Engineer: The target is the (S)-ureidoglycine aminohydrolase cupin domain-containing protein from Sordariomycetes.

Target sequence: MVFETRPRSDVFKVDATPGVPHVWYTEIFGSPATDSIKNPLTAAYLRIDKGPPVSPPVYAFDEAGIVIEGEVNFTDEAGNFATLYKGDTFLIRRGSKMIVSSNRHGVIFKCETQFMGQEIEVKVLGKSNL

Starting minibinder: RRRRRFRAEDEDEDEEEQRQFLLDHLEAMKRRLKRALKRARGGGPEARRRAKQTARNYLQFRRMVQEAFRN

A model of the two together, with the target as the first chain:
Amino acid sequence: MVFETRPRSDVFKVDATPGVPHVWYTEIFGSPATDSIKNPLTAAYLRIDKGPPVSPPVYAFDEAGIVIEGEVNFTDEAGNFATLYKGDTFLIRRGSKMIVSSNRHGVIFKCETQFMGQEIEVKVLGKSNL
Amino acid sequence: RRRRRFRAEDEDEDEEEQRQFLLDHLEAMKRRLKRALKRARGGGPEARRRAKQTARNYLQFRRMVQEAFRN
Repeated sequence: MVFETRPRSDVFKVDATPGVPHVWYTEIFGSPATDSIKNPLTAAYLRIDKGPPVSPPVYAFDEAGIVIEGEVNFTDEAGNFATLYKGDTFLIRRGSKMIVSSNRHGVIFKCETQFMGQEIEVKVLGKSNL
Repeated sequence: RRRRRFRAEDEDEDEEEQRQFLLDHLEAMKRRLKRALKRARGGGPEARRRAKQTARNYLQFRRMVQEAFRN
């Protein structure tokens, strides 16, 4: 098979991220980590509801995507800020330290220059005041 | 083999780092706002519009930071 498809309905049949109940992350397809290739690619959906902002680790790859539903806020370490709505596209370059949130609800489709199956530890900002 | 997914870090160990991290981003946004206001003083309608947008962005993120540390 030389190309793959996934229906949207199958992608949203996932549990919320443990410890981050307002964020869902679903890999769709991409380069398996068992392939020794130079230019990996992973496609994923991310859903984020209203809640505490989250920050993934400093990006070790490039990521481009599009908001397909709702709205998503992005802030980087240089003080850039944007709220993206359905149809808005973005590029996050390696080395970025991002903060991500939504005022209501947001879904993005994104492609990352990374192998599938990599675990991403995120900080949930603001849960720790207790 | 594990699918790639988000998971939370241990929040208690990182609380002071989380606070400083948010404040560093807020400070970066504040510096951008100061520059935008300076350009607006010497600029036309477009510079003023961009300064207003930068101010809205700063105030929105500042509220988020304040909520994160609310007692």

Analyst: All structures and binding effects here are computed, not measured in a laboratory.

Engineer: Would R2K/H25D/M29G in the binder leave binding unaffected?

Analyst: No, predicted binding drops sharply, and the mutant has no reliable pose. In the starting binder's first helix, His25 lies against target Asp76, Glu77 and Ile99, and Met29 against Gly79 and Phe81. Aspartate may be repelled by those acidic neighbors, and glycine can loosen a helix, but neither is tested alone.

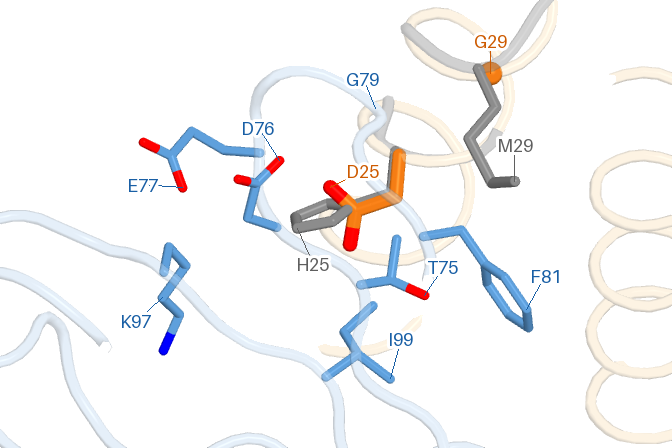
H25D and M29G laid onto the earlier pose near target Asp76, Glu77 and Phe81, with old side chains gray, new ones orange and target residues blue. Throughout, dashed lines are the polar contacts of just the one model drawn; only those that persist from model to model count as bonds in the text.

Engineer: I'm thinking about L22I/F61L/A68N. Worth it?

Analyst: Probably not; binding is predicted to fall steeply, with no dependable pose. Binder Leu22 rests on target Leu125. In the second helix, Phe61 covers target Thr75 and Ile99, while Ala68 grazes Leu125 and Gly126. Reshaping these nonpolar side chains together may spoil the fit.

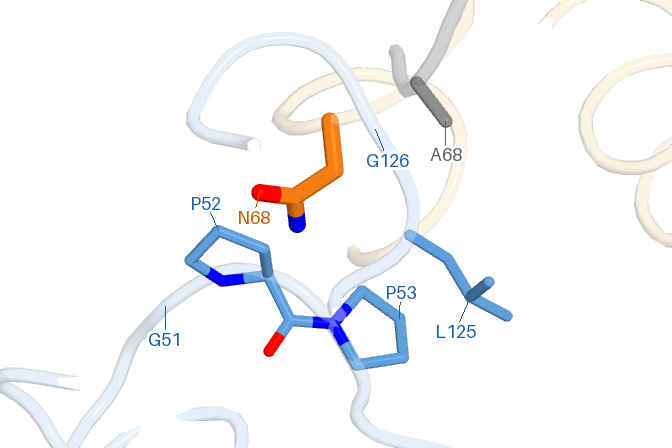
A68N beside target Pro53, Leu125 and Gly126.

Engineer: Determine whether binding rises after Q18E/H25R/Q60K.

Analyst: Yes, it is predicted to rise, making this the baseline. Binder Arg25 keeps histidine's hydrogen bond to the target's Lys97 backbone and adds bonds to the backbones of Thr75 and Asp76. Glu18 bonds to the target backbone at Gly126 instead of Val124, and Lys60 to Thr83 instead of Asn103. The second helix also engages target Phe81 more fully. Arginine's long reach and hydrogen-bond donors plausibly help, though the substitutions share the credit.

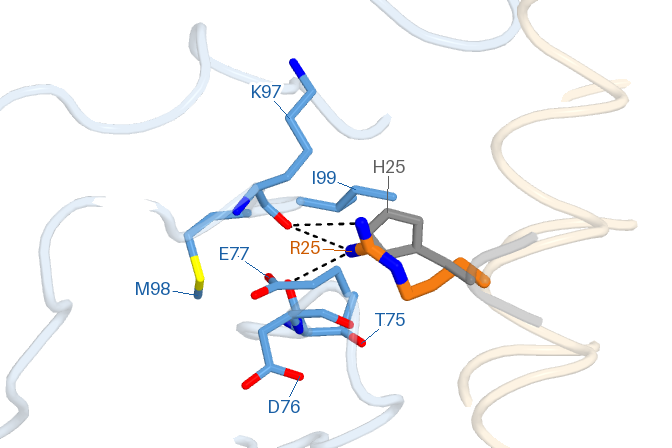
H25R among target Thr75, Asp76, Glu77 and Lys97.

Engineer: Is E18V/R25S/F69S expected to increase affinity?

Analyst: No; a large decrease is expected, and no convincing pose emerges. Valine cannot form side-chain hydrogen bonds in place of binder Glu18, and serine is probably too short to reach Arg25's backbone partners. Binder Phe69 has no steady target contact to lose.

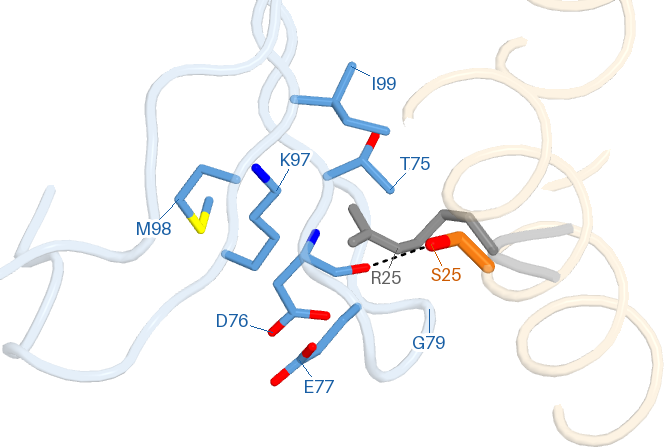
R25S near target Thr75, Asp76 and Lys97.

Engineer: Is it true that R2A/R25L/K60G makes no difference to binding?

Analyst: No, predicted binding is far weaker, and the binder cannot be placed reliably. Its Arg2 has no lasting contact, but leucine lacks Arg25's donors, and glycine removes the Lys60 side chain that meets target Phe81 and Thr83. Either loss could matter.

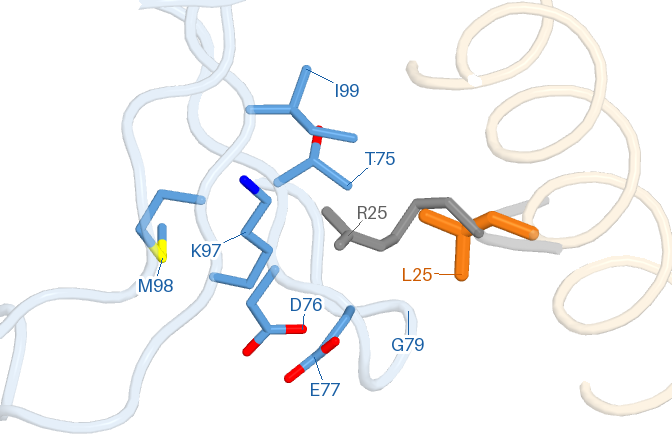
R25L near target Thr75, Asp76 and Ile99.

Engineer: Would E17R/E18K/F61Y be worthwhile?

Analyst: Probably not; binding is predicted to fall. Binder residues 17 and 18 both lose touch with target Lys123, and Lys18 bonds to the backbone of Val124 rather than Gly126. Tyr61 keeps phenylalanine's partners, target Thr75 and Phe81. I suspect the positive charges placed near Lys123, although the tyrosine could contribute.

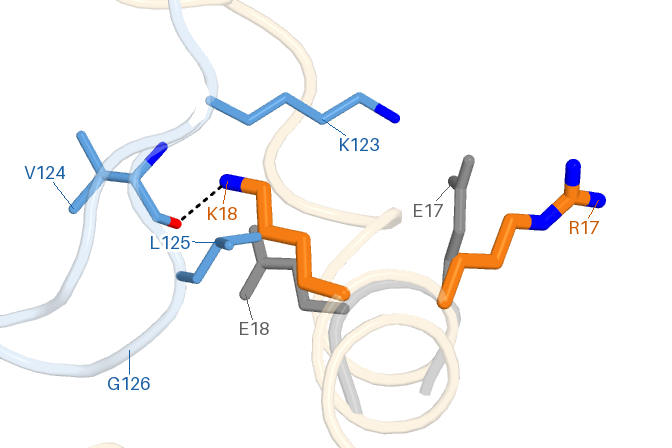
E18K and E17R alongside target Lys123 through Gly126.

Engineer: Does binding rise after F21I?

Analyst: Yes, the predicted gain is large, and this becomes the baseline. Binder Phe21 touches target Ser55, Lys97, Ile99 and Leu125, whereas isoleucine sits against Lys123 and Leu125. The pose shifts, bringing binder Glu17 onto target Lys123 and binder Leu22 onto target Pro53. The smaller side chain may let the helix settle more comfortably.

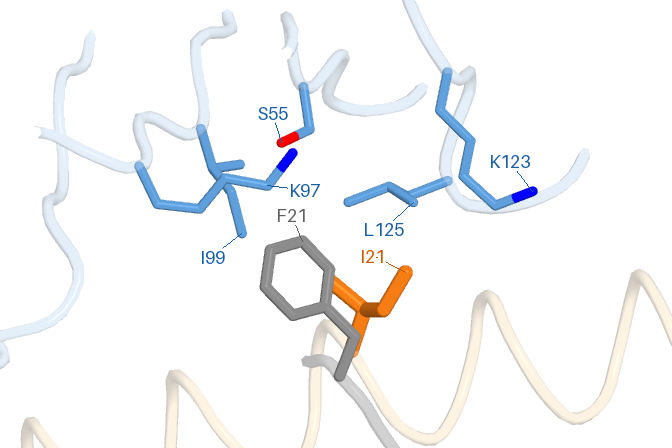
F21I among target Ser55, Lys97, Ile99, Lys123 and Leu125.

Engineer: Should we expect higher affinity from F61W?

Analyst: No; a large decrease is expected. Binder Trp61 retains target Thr75 and Phe81 and adds Pro53 and Ile99, so the contacts don't explain the loss. The bigger ring may crowd the space between binder and target.

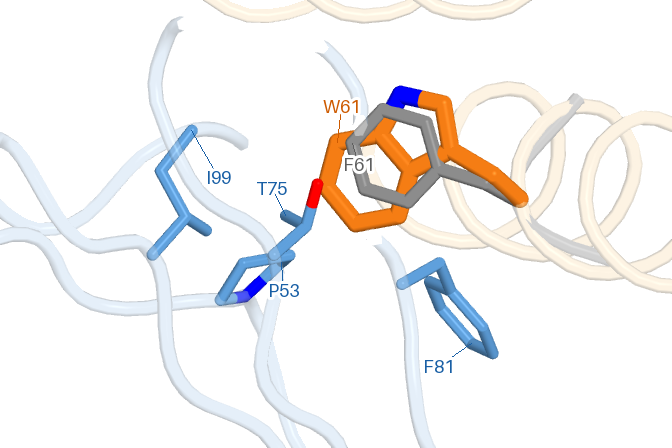
F61W among target Pro53, Thr75, Phe81 and Ile99.

Engineer: Would R25H leave binding as it is?

Analyst: No, predicted binding drops. Binder His25 still bonds to the target's Lys97 backbone, but loses arginine's bonds to Thr75 and Asp76. Binder Glu18 also gives up its bond to target Gly126. This reversal isolates position 25 and suggests that arginine's backbone bonds are valuable.

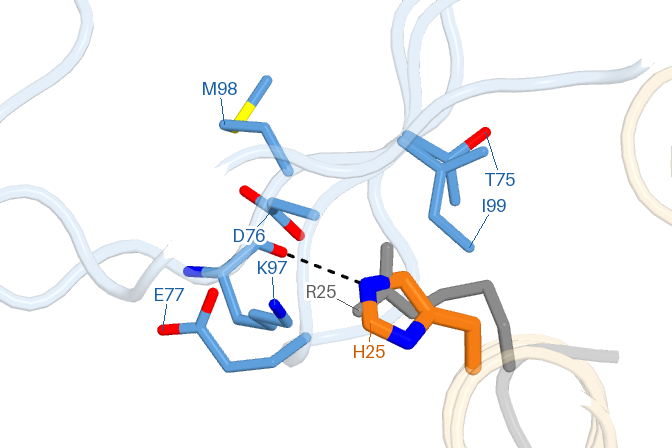
R25H beside target Thr75, Asp76, Glu77 and Lys97.

Engineer: I'm considering R25A/M29V/R32K. Is it worth making?

Analyst: Probably not; weaker binding is predicted, with a shifted pose. Binder Ala25 only brushes target Thr75 and Ile99, and Val29 keeps Gly79 but loses Phe81. Lys32 retains arginine's hydrogen bond to target Asn80, but not the one to the Ala78 backbone. Given R25H, losing Arg25 probably explains part of the decline.

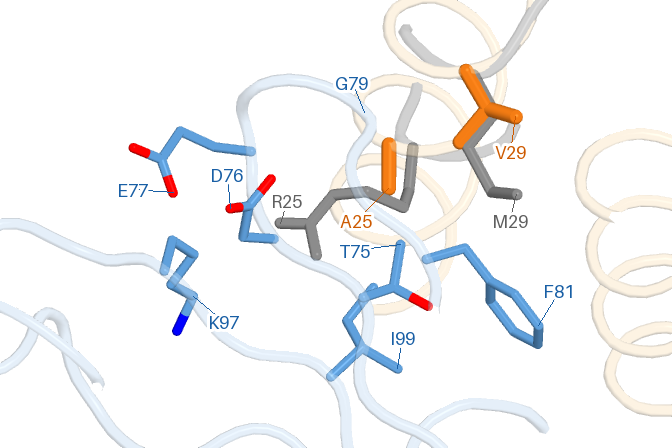
R25A and M29V near target Thr75, Asp76, Gly79 and Phe81.

Engineer: Determine whether A28G/R32K/M64V strengthens binding.

Analyst: No, it falls sharply in the prediction, and the pose moves. Binder Gly28 loses alanine's light touch on target Glu77 through Gly79, and Lys32 again misses the Ala78 backbone. Val64 leaves target Phe81, while Lys60 loses its bond to Thr83. Both helices seem to lose their grip, with no single cause isolated.

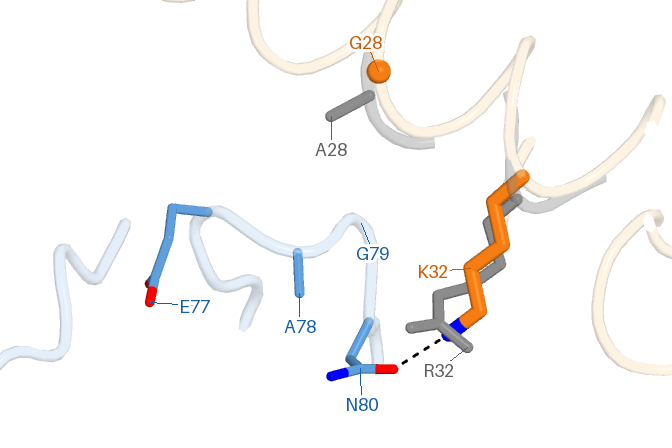
R32K and A28G near target Glu77, Ala78, Gly79 and Asn80.

Engineer: Is E18Y/I21Y/A28Y expected to raise affinity?

Analyst: No; a large decrease is expected, without a trustworthy pose. In the baseline, binder Glu18 and Ile21 lie against target Leu125, and Ala28 skims Ala78. Bulky rings along this helix face probably prevent a close approach, consistent with isoleucine outperforming phenylalanine at position 21.

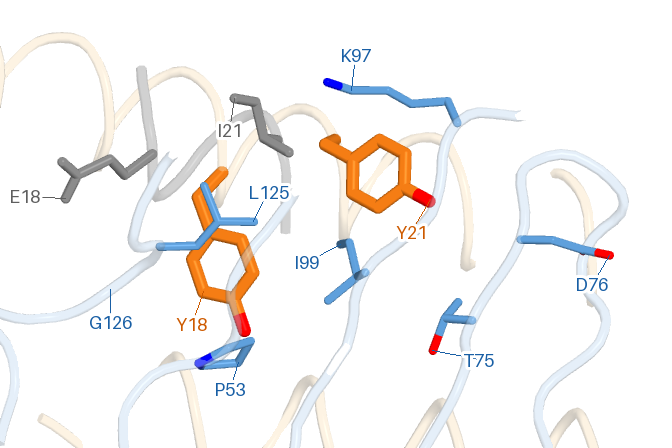
I21Y and E18Y near target Lys97, Ile99, Leu125 and Gly126.

Engineer: Is it true that M64L leaves binding unaffected?

Analyst: Yes, predicted binding is essentially unchanged, so the baseline keeps methionine. Binder Met64 rests on target Phe81, whereas leucine only grazes Asn73, Ser101 and Asn103. Methionine's contact with that ring appears dispensable.

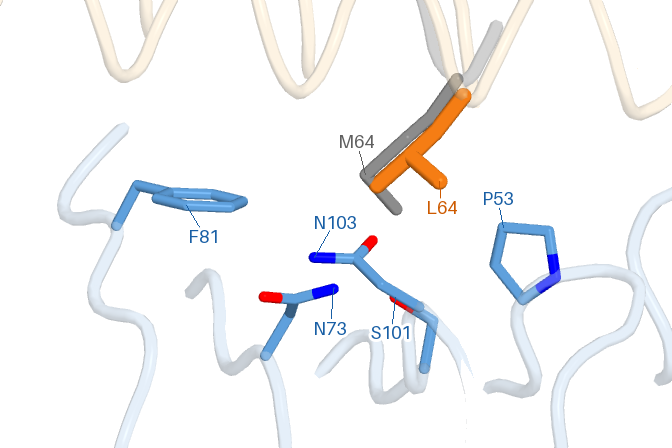
M64L near target Asn73, Phe81, Ser101 and Asn103.

Engineer: What about M29V by itself? Worth it?

Analyst: Not for binding; no real change is expected, and the baseline stands. Binder Val29 stays on target Gly79 and gives up Phe81 as the pose shifts. That points to R25A or R32K as the likelier source of the loss in R25A/M29V/R32K.

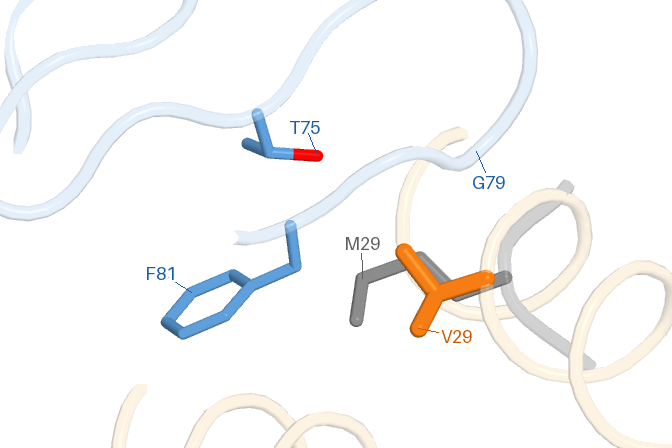
M29V beside target Thr75, Gly79 and Phe81.

Engineer: Does binding go up after E27G/M29V/M64I?

Analyst: Yes, it is predicted to rise, and this mutant becomes the baseline. Binder Ile64 keeps target Phe81 and adds Pro53 and Asn73. Val29 again rests on Gly79, and residue 27 has no steady target contact before or after. Since M29V alone is neutral, isoleucine's fit is the likeliest explanation, though E27G or a combined effect remains possible.

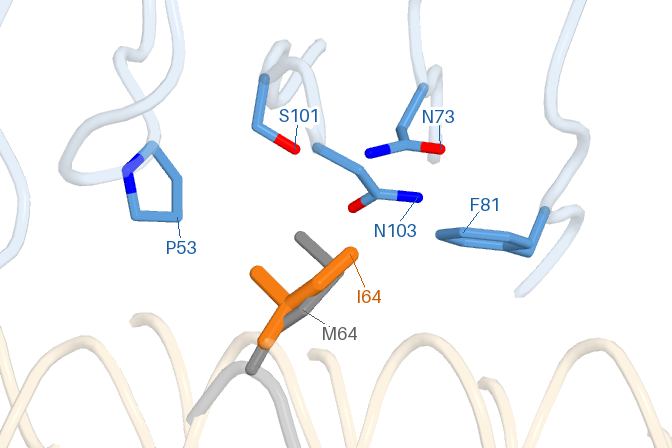
M64I among target Pro53, Asn73 and Phe81.

Engineer: Is an increase in affinity expected from D10E/R32K/L59P?

Analyst: No; a large decrease is expected, with no credible pose. Binder Asp10 and Leu59 make no steady target contact, but proline probably disrupts the second helix, which carries Lys60, Phe61 and Ile64. Lysine may also fail to replace Arg32's bond to the target's Ala78 backbone.

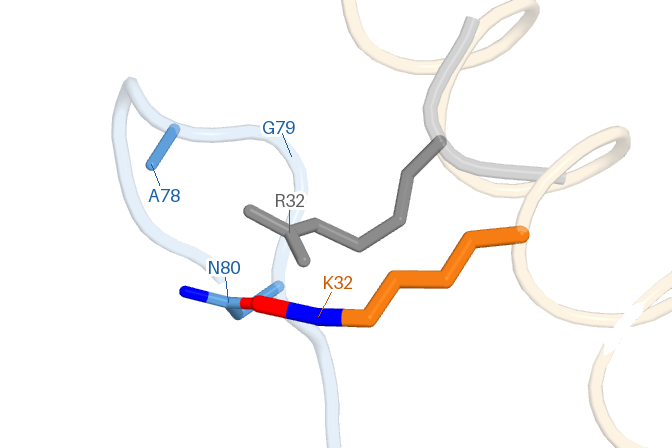
R32K near target Ala78, Gly79 and Asn80.

Engineer: Which design is best overall?

Analyst: The one carrying Q18E/F21I/H25R/E27G/M29V/Q60K/M64I. It is predicted to bind far better than the start, with a confidently modelled interface.

Final sequence: RRRRRFRAEDEDEDEEEERQILLDRLGAVKRRLKRALKRARGGGPEARRRAKQTARNYLKFRRIVQEAFRN

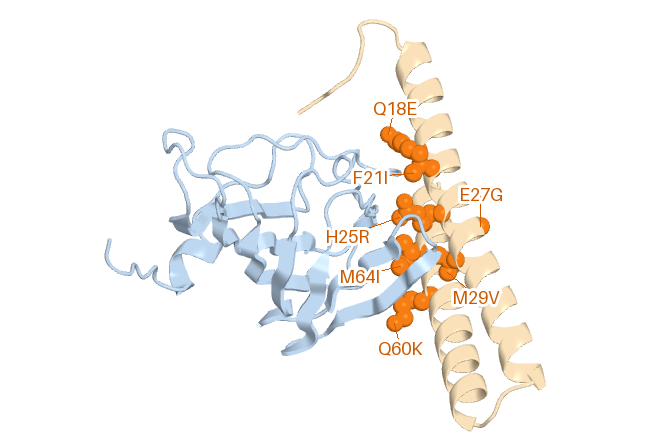
The final complex, with the target pale blue, the binder pale orange and side chains that differ from the start as orange spheres.

Engineer: What does this target want from a binder?

Analyst: On the binder's first helix, the predictions favor arginine at 25, bonding to the backbones of target Thr75, Asp76 and Lys97, and compact isoleucine at 21, against Lys123 and Leu125. Single substitutions support both choices. With less direct evidence, they favor Glu17 forming a salt bridge with target Lys123, Glu18 bonding to the Gly126 backbone, Leu22 against Pro53, Ile99 and Leu125, and Arg32 bonding to Ala78 and Asn80. Position 29 accepts methionine or valine.

On the second helix, they favor gathering binder Asn57, Lys60, Phe61 and Ile64 around target Phe81, with Lys60 also bonding to Thr83.

They disfavor tryptophan at binder position 61, an aromatic ring at 21 and shorter side chains at 25. Positive charges at 17 and 18, lysine at 32 and a proline within the second helix also look risky, though each appears only in combination. Extra contacts alone do not ensure better predicted binding; side-chain size and hydrogen-bonding reach seem to matter more.